# Nanobody substitutions against a DUF2750 domain-containing protein

The target is a DUF2750 domain-containing protein.

Target sequence: MKINIQEIENVSKLNPFDRYNYFIKKLADFEIFYTLKNENDNYVISELENHQLFPIWNFKEFAELCLIDEWKNYKITELSLDDFQDEIIDLISNENYLLNVFPVGLKTGFVVDLEEFIHDLKEELDKY

Starting nanobody, numbered sequentially along the chain: EVQLVESGGGLVQAGGSLRLSCVASGITEPIKRVAWYRQPPGNERDWVATILYDVTNYADSVKGRFTVSRDNAKNTLYLQMNSLEPEDTATYYCWDTYRKIWGQGTLVTVSS

In silico complex, binder last:
């Protein structure tokens, strides 16, 4: 799914909570999200305060804004909600990762745990 | 039954500081995630900040001025508000995002 430049600029300027709400709505609507893998095909995990963070975006254009410095060679990886249910939930749960929802450049996104993320996503899906 | 009670609000001059508290009672485990919201007079509630374990998220309008912290031994969450401006005038609420429980609020008035 494609996003225009004006929307990229407008959404990137939102505070973290508003970007999180935008992410939840777009994920429920399009059922696709993006993360990063390194050259060994392992998911890229960042660290903050003794917690390990799994980054996610709703469009690849937003993930591209973060491919700078240490991240510039990482691969943007598309995942479906089926991939989330079949693989990602178990990965996050087993490793005790937190979700870093919609980082922008060097700014951390909205950090949530898996339980709250699933709850918020289910609430959004129930609106349809 | 779990309850959240905010305190520490009051009248303060612009440029001043206040520390709000949110005390949780009736819990057997520390609250994992708490958000602070504020409702300016005649307006909707706006998100201010969230703390999940040790990780914090802030609204752009308060970043650098407000700090969220917790004391798990006391089941208490804090919002330290520095460099207050009249636009910060609001009723401040804590919100347990997992249990979906609001506190009753504490009024902060910042005079010019």
């Amino acid at each position: 799914m494609k996003i225009n430049i004006q929307e990229i600029e407008n959404v990137s300027k939102l505070n973290p909570f508003d970007r999180y709400n935008y992410f939840i709505k777009k994920l429920a609507d399009f059922e696709i999200f993006y993360t990063l893998k390194n050259e060994n095909d392992n998911y890229v995990i960042s660290e903050l305060e003794n917690h390990q963070l799994f980054p996610i975006w709703n469009f690849k254009e937003f993930a591209e804004l973060c491919l700078i410095d240490e991240w510039k060679n990482y691969k943007i990886t598309e995942l479906s909600l089926d991939d989330f249910q079949d693989e990602i939930i178990d990965l996050i749960s087993n490793e005790n990762y937190l979700l870093n929802v919609f980082p922008v450049g060097l700014k951390t996104g909205f950090v949530v745990d898996l339980e709250e993320f699933i709850h918020d996503l289910k609430e959004e899906l129930d609106k349809y | 039954e779990v309850q959240l009670v905010e305190s520490g609000g009051g009248l303060v001059q612009a440029g001043g500081s206040l520390r709000l508290s949110c005390v949780a009672s009736g819990i057997t485990e520390p609250i994992k995630r708490v958000a602070w919201y504020r409702q300016p007079p005649g307006n909707e509630r706006d998100w201010v900040a969230t703390i999940l374990y040790d990780v914090t998220n802030y609204a752009d309008s308060v970043k650098g001025r407000f700090t969220v912290s917790r004391d798990n031994a006391k089941n208490t969450l804090y919002l330290q508000m520095n460099s207050l401006e009249p636009e910060d005038t609001a009723t401040y609420y804590c919100w347990d995002t997992y249990r979906k429980i609001w506190g009753q609020g504490t009024l902060v008035t910042v005079s010019s």

All structures and binding effects here are computed predictions, not measurements.

## CDR1 and CDR2 around the target's Phe110 and Val111

What does Arg33Tyr + Leu52Phe do? In CDR1, Arg33 packs against the target's Phe110, hydrogen-bonds to the Val111 backbone and forms a salt bridge with Glu116. In CDR2, Leu52 touches the target's Leu98, Val111, Val112 and Asp113.

Result: The modelled interface deteriorates, and the mutant cannot be placed reliably. Two aromatic rings may crowd this patch, though either could be responsible.

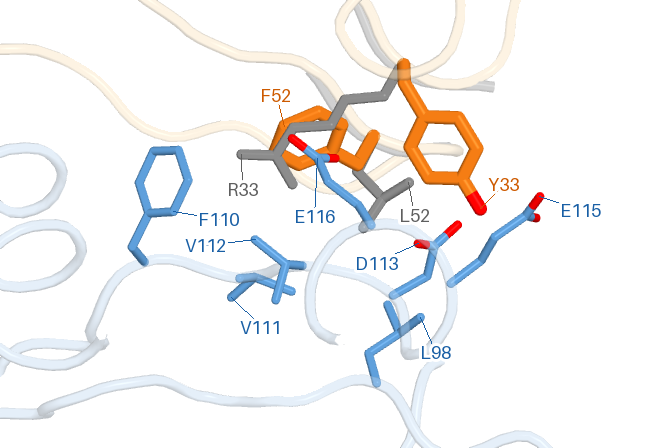
Arg33Tyr + Leu52Phe overlaid on the earlier pose near target Phe110 and Val111, with old side chains gray, new ones orange and target residues blue. Here and below, any dashes link polar atoms that lie close in one sampled model; some don't hold up in repeat predictions, and the text doesn't count them.

Does one extra carbon matter in Val55Ile? This CDR2 valine rests on the target's His51 and Val111.

Result: The mutant is predicted to bind better and becomes the current lead. Ile55 keeps the same partners, perhaps filling the space between them more snugly.

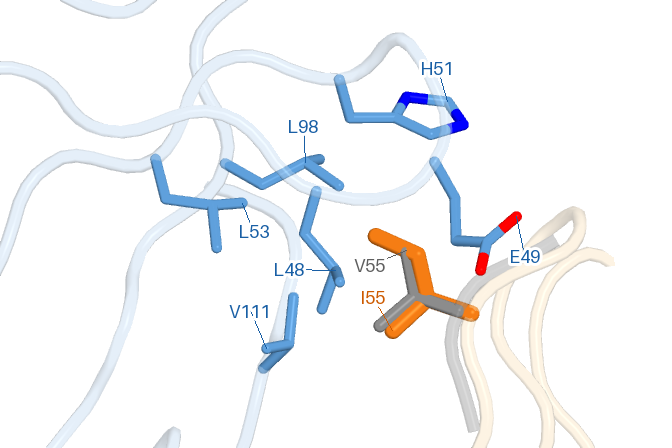
Val55Ile beside target His51 and Val111.

What about Arg33Trp + Asn57Phe? Arg33 still holds the target's Val111 backbone and Glu116, while CDR2's Asn57 lies against target Phe110.

Result: The calculation strongly disfavors the pair and finds no dependable pose. Added bulk and lost polar contacts are both plausible causes.

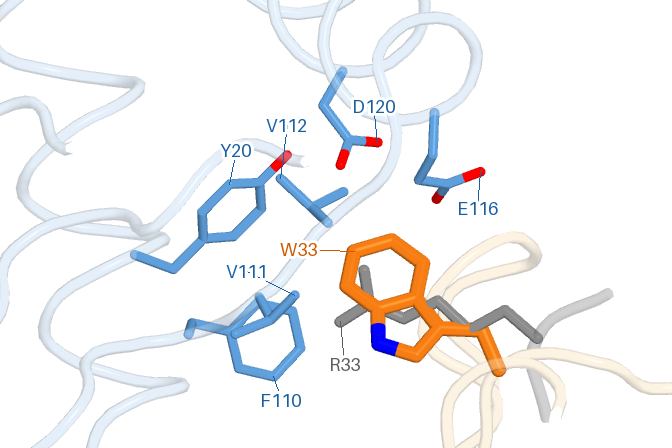
Arg33Trp near target Phe110, Val111 and Glu116.

How does Arg33Asn + Tyr98Phe fare? Arg33 carries the salt bridge to target Glu116. In CDR3, Tyr98 hydrogen-bonds to the target's Asp113 and packs against Glu115 and Glu116.

Result: The modelled interface improves greatly, and both substitutions are kept. Asn33 gives up the salt bridge but retains target Phe110 and the Val111 backbone bond, while Phe98 settles on target Glu116 and His119. Binder Tyr53 gains a hydrogen bond to target Asp113, and Asn57 one to the target's Thr108 backbone, although some packing is lost elsewhere. A compact residue at 33 may let the loops reseat, but neither substitution is tested alone.

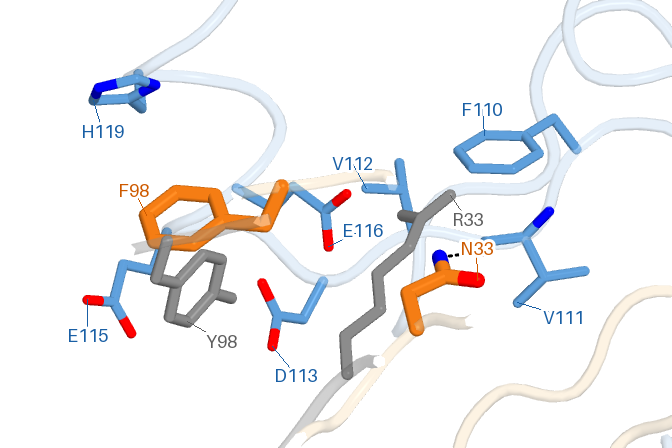
Arg33Asn + Tyr98Phe with target Phe110, Val111, Glu116 and His119.

Is Asp54Glu as mild as it looks? Asp54, in CDR2, hydrogen-bonds to the target's His51 and sits near the like-charged Glu49.

Result: The modelled interaction gets much weaker. Glu54 keeps its hydrogen bond, but binder Asn33 loses target Phe110 and Val111, and binder Tyr53 loses target Asp113. The longer side chain may displace the loops, at a cost that new contacts elsewhere do not repay.

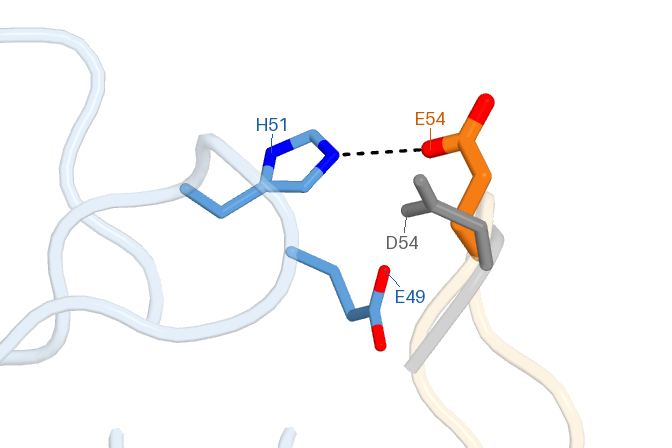
Asp54Glu beside target Glu49 and His51.

## CDR3 and CDR2 from the target's Phe17 to Thr108

What happens with Thr97Trp? This CDR3 threonine packs against the target's Phe17 and Phe110.

Result: The mutant is predicted to bind far worse, with no credible placement. The space beside those rings probably cannot hold an indole.

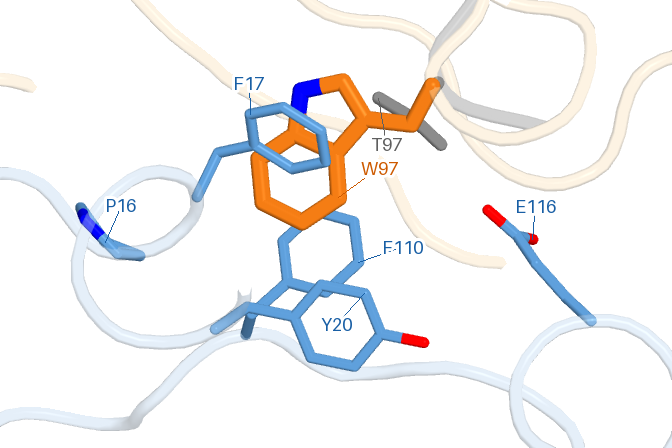
Thr97Trp overlaid on the earlier pose near target Phe17 and Phe110.

What follows from Lys100Ala? Lys100, in CDR3, lies along the target's Phe17 and forms a salt bridge with Asp120.

Result: The modelled interface deteriorates sharply, and its geometry becomes uncertain. Alanine has neither the reach nor the charge, which suggests that these contacts anchor the loop.

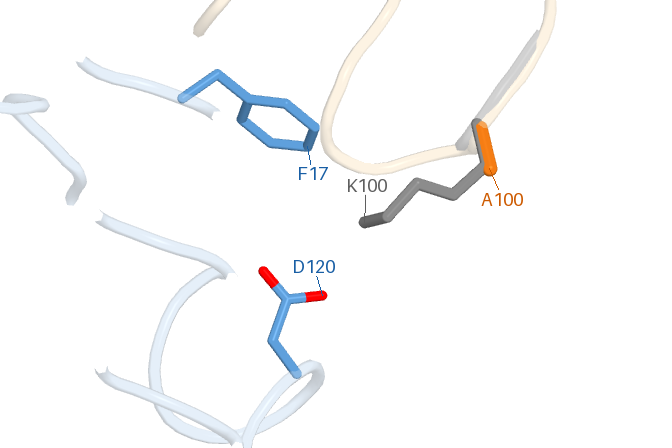
Lys100Ala overlaid on the earlier pose near target Phe17 and Asp120.

How does CDR2 respond to Thr50Met + Asn57Arg? Thr50 only grazes the target's Phe110, and Asn57 bonds to the target's Thr108 backbone.

Result: This mutant is heavily disfavored by the calculation. Met50 now packs on target Phe110, while Arg57 leans on target Thr108 and bonds to the Gly109 backbone. These reasonable-looking contacts do not explain the loss.

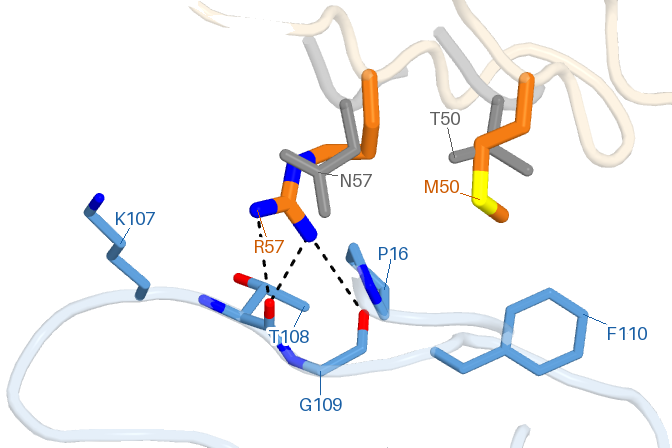
Thr50Met + Asn57Arg near target Thr108, Gly109 and Phe110.

Does the kind of positive charge matter in Lys100Arg? The lysine spans the target's Phe17 and Asp120.

Result: The modelled interaction gets stronger, and Arg100 joins the current lead. It keeps both partners, and its flat guanidinium group may suit a ring and a carboxylate better. Binder Asp54 also no longer sits close to target Glu49.

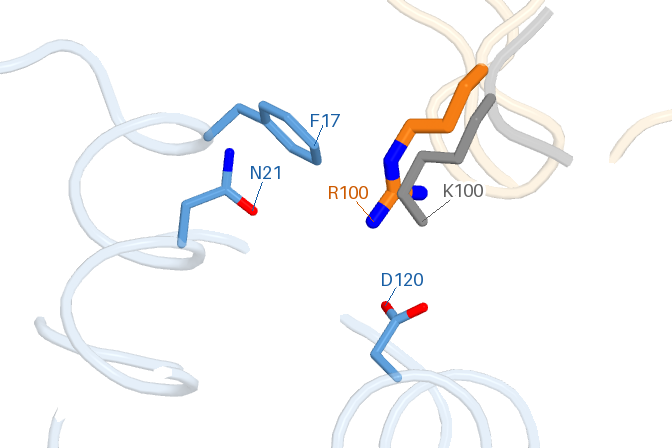
Lys100Arg with target Phe17, Asn21 and Asp120.

## The loops facing the target's Asp113 and Glu116

What does Glu29Asp + Val34Met + Phe98Tyr bring? Glu29 and Val34, in CDR1, have no steady target partners; Phe98 packs against the target's Glu116 and His119.

Result: The mutant is predicted to bind worse. Asp29 and Met34 make no lasting contact, and Tyr98 loses target His119. Despite some new CDR2 contacts, binder Lys32 loses its salt bridges to target Asp113 and Glu115, a possible cause of the decline.

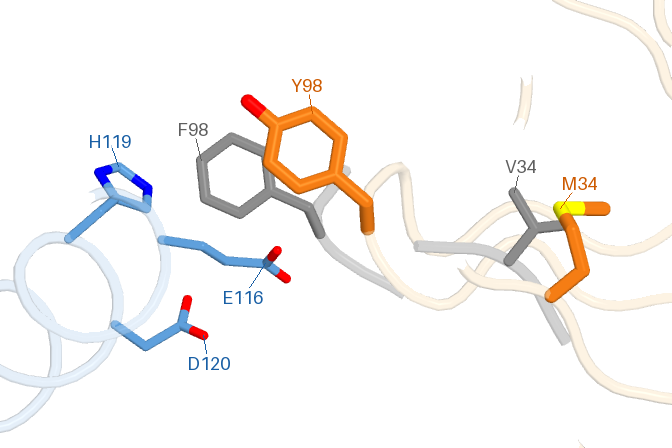
Phe98Tyr and Val34Met, with target Glu116, His119 and Asp120.

Are isomers interchangeable in Leu52Ile? Leu52 nestles against the target's Leu98, Val111 and Val112.

Result: The modelled interface deteriorates badly, leaving no trustworthy pose. Isoleucine branches closer to the backbone, so this site probably selects for shape as well as hydrophobicity.

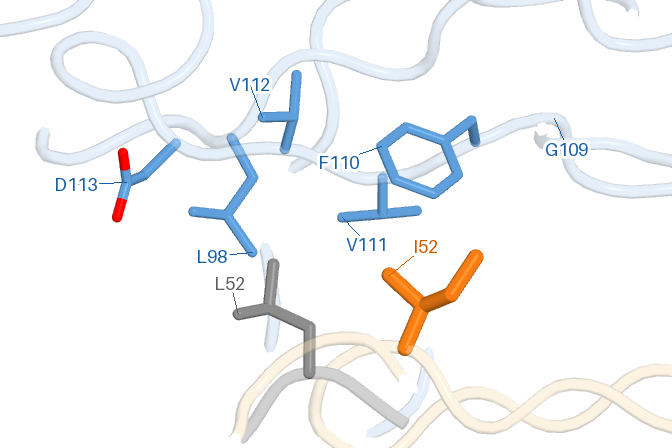
Leu52Ile near target Leu98, Val111 and Val112.

And Asn33Ile? The asparagine touches the target's Phe110 and hydrogen-bonds to the Val111 backbone.

Result: Predicted binding is far worse, and the mutant finds no convincing position. Isoleucine's side chain cannot make the backbone bond that both arginine and asparagine supply, which may be decisive.

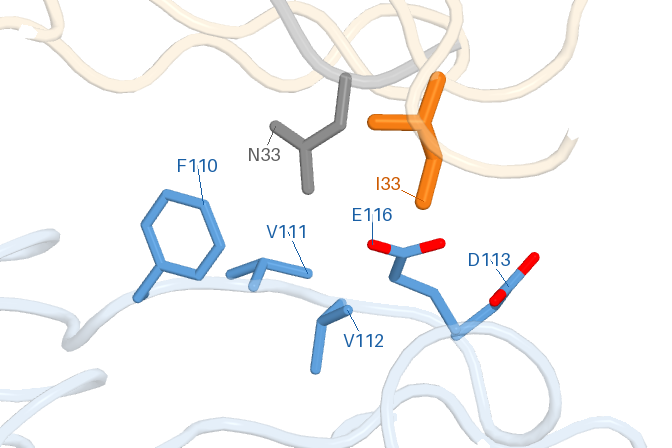
Asn33Ile near target Phe110 and Val111.

What comes of Tyr53Ile + Asp54Leu in CDR2? Tyr53 packs on the target's His51 and Leu98 and bonds to Asp113; Asp54 now just brushes target Glu49 and His51.

Result: The calculation strongly disfavors the mutant and cannot place it with confidence. Losing the tyrosine's ring and hydroxyl could explain this, but Leu54 may contribute.

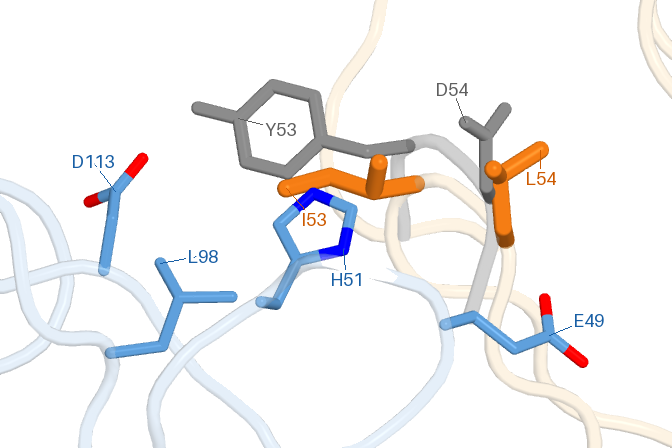
Tyr53Ile + Asp54Leu near target Glu49, His51, Leu98 and Asp113.

## CDR3 against the target's helices

What does a ring do in Arg100Tyr? Arg100 rests on the target's Phe17 and pairs with Asp120.

Result: The modelled interaction gets much weaker, with no reliable pose. Tyrosine could pack on a ring but cannot form the salt bridge, so charge appears important.

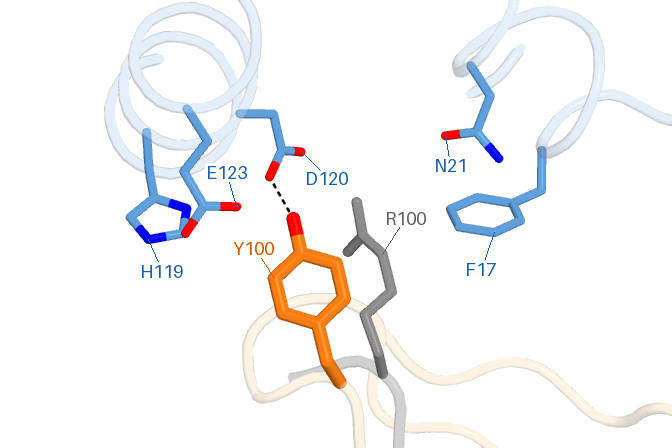
Arg100Tyr near target Phe17 and Asp120.

How does Thr97Arg + Phe98Glu + Arg100Lys play out? On the target, Thr97 touches Phe17 and Phe110, Phe98 touches Glu116 and His119, and Arg100 holds Phe17 and Asp120.

Result: The modelled interface deteriorates greatly, and the nanobody shifts. Arg97 gains a salt bridge to target Glu116, but Glu98 lands near target Asp113, and Lys100 merely skims target His119. Repulsion and the lost anchor probably outweigh the new bridge.

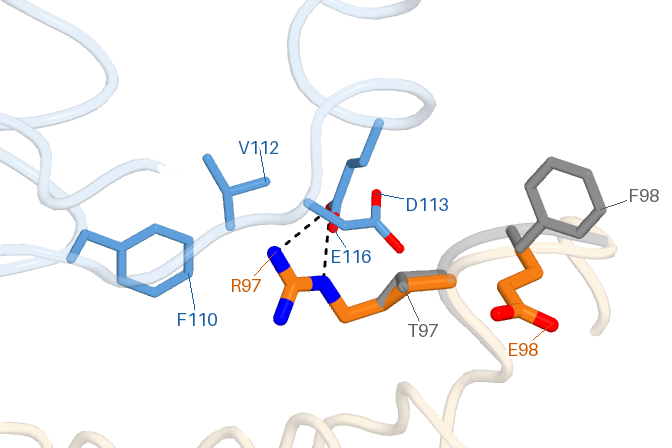
Thr97Arg and Phe98Glu near target Phe110, Asp113 and Glu116, with the old binder overlaid on the new pose.

What about Asn57Gly + Trp95Phe + Arg100Gln? Asn57 bonds to the target's Thr108 backbone, CDR3's Trp95 scarcely reaches target Phe17, and Arg100 pairs with target Asp120.

Result: The mutant is predicted to bind much worse, and its placement is uncertain. Another neutral residue at 100 is a likely cause, though its companions may share responsibility.

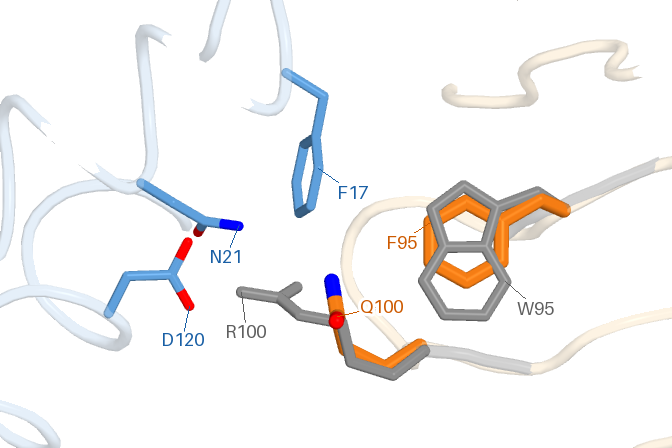
Arg100Gln and Trp95Phe overlaid on the earlier pose near target Phe17 and Asp120.

What does Val34Met + Trp95Leu + Phe98Tyr do? Val34 has no steady partner, Trp95 grazes the target's Phe17, and Phe98 packs on target Glu116 and His119.

Result: The calculation favors this mutant, and all three substitutions are kept. Leu95 packs on target Phe17, Tyr98 retains both partners, and Met34 still makes no steady contact. New hydrogen bonds link binder Asn33, Tyr37 and Arg100 to target Glu116, Asn15 and Asn21, respectively. Met34 and Tyr98 fare worse in the mutant with Asp29 and Trp95, so the smaller Leu95 may allow closer seating, although it is never tested alone.

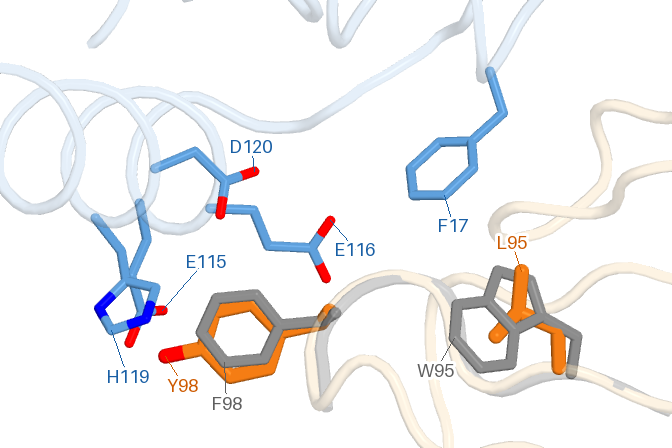
Phe98Tyr and Trp95Leu with target Phe17, Glu116 and His119.

## The whole interface

The best design carries Arg33Asn + Val34Met + Val55Ile + Trp95Leu + Lys100Arg, with position 98 back to tyrosine. Its interface is confidently modelled, and it is predicted to bind far better than the starting nanobody.

Final sequence: EVQLVESGGGLVQAGGSLRLSCVASGITEPIKNMAWYRQPPGNERDWVATILYDITNYADSVKGRFTVSRDNAKNTLYLQMNSLEPEDTATYYCLDTYRRIWGQGTLVTVSS

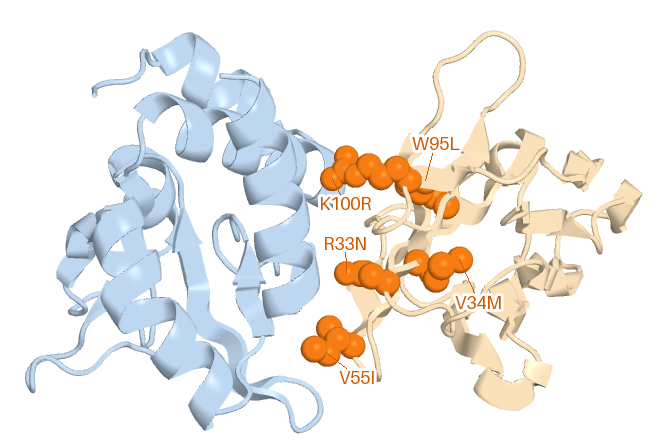
The final complex, with the target pale blue, the binder pale orange and side chains that differ from the start as orange spheres.

What does this target want? Around its Phe110 and Val111, the predictions favor a compact hydrogen-bonding residue at binder position 33, leucine at 52 and isoleucine at 55. Around its Phe17, they favor a small residue at 97, probably leucine at 95, and a positive charge at 100, preferably arginine, to reach target Asp120.

The favored designs also meet the target's acidic Asp113, Glu115 and Glu116 with binder Lys32, Tyr53 and an aromatic ring at 98. Binder Asn57 holds the target's Thr108 backbone, and framework Tyr37, Trp47 and Asp60 engage target Asn15, Pro16 and Lys107.

The predictions argue against tryptophan at 97, isoleucine at 33 or 52, glutamate at 54 and a neutral residue at 100. Less certainly, since these come only in combinations, they disfavor aromatic bulk at 33, 52 or 57 and an acid at 98.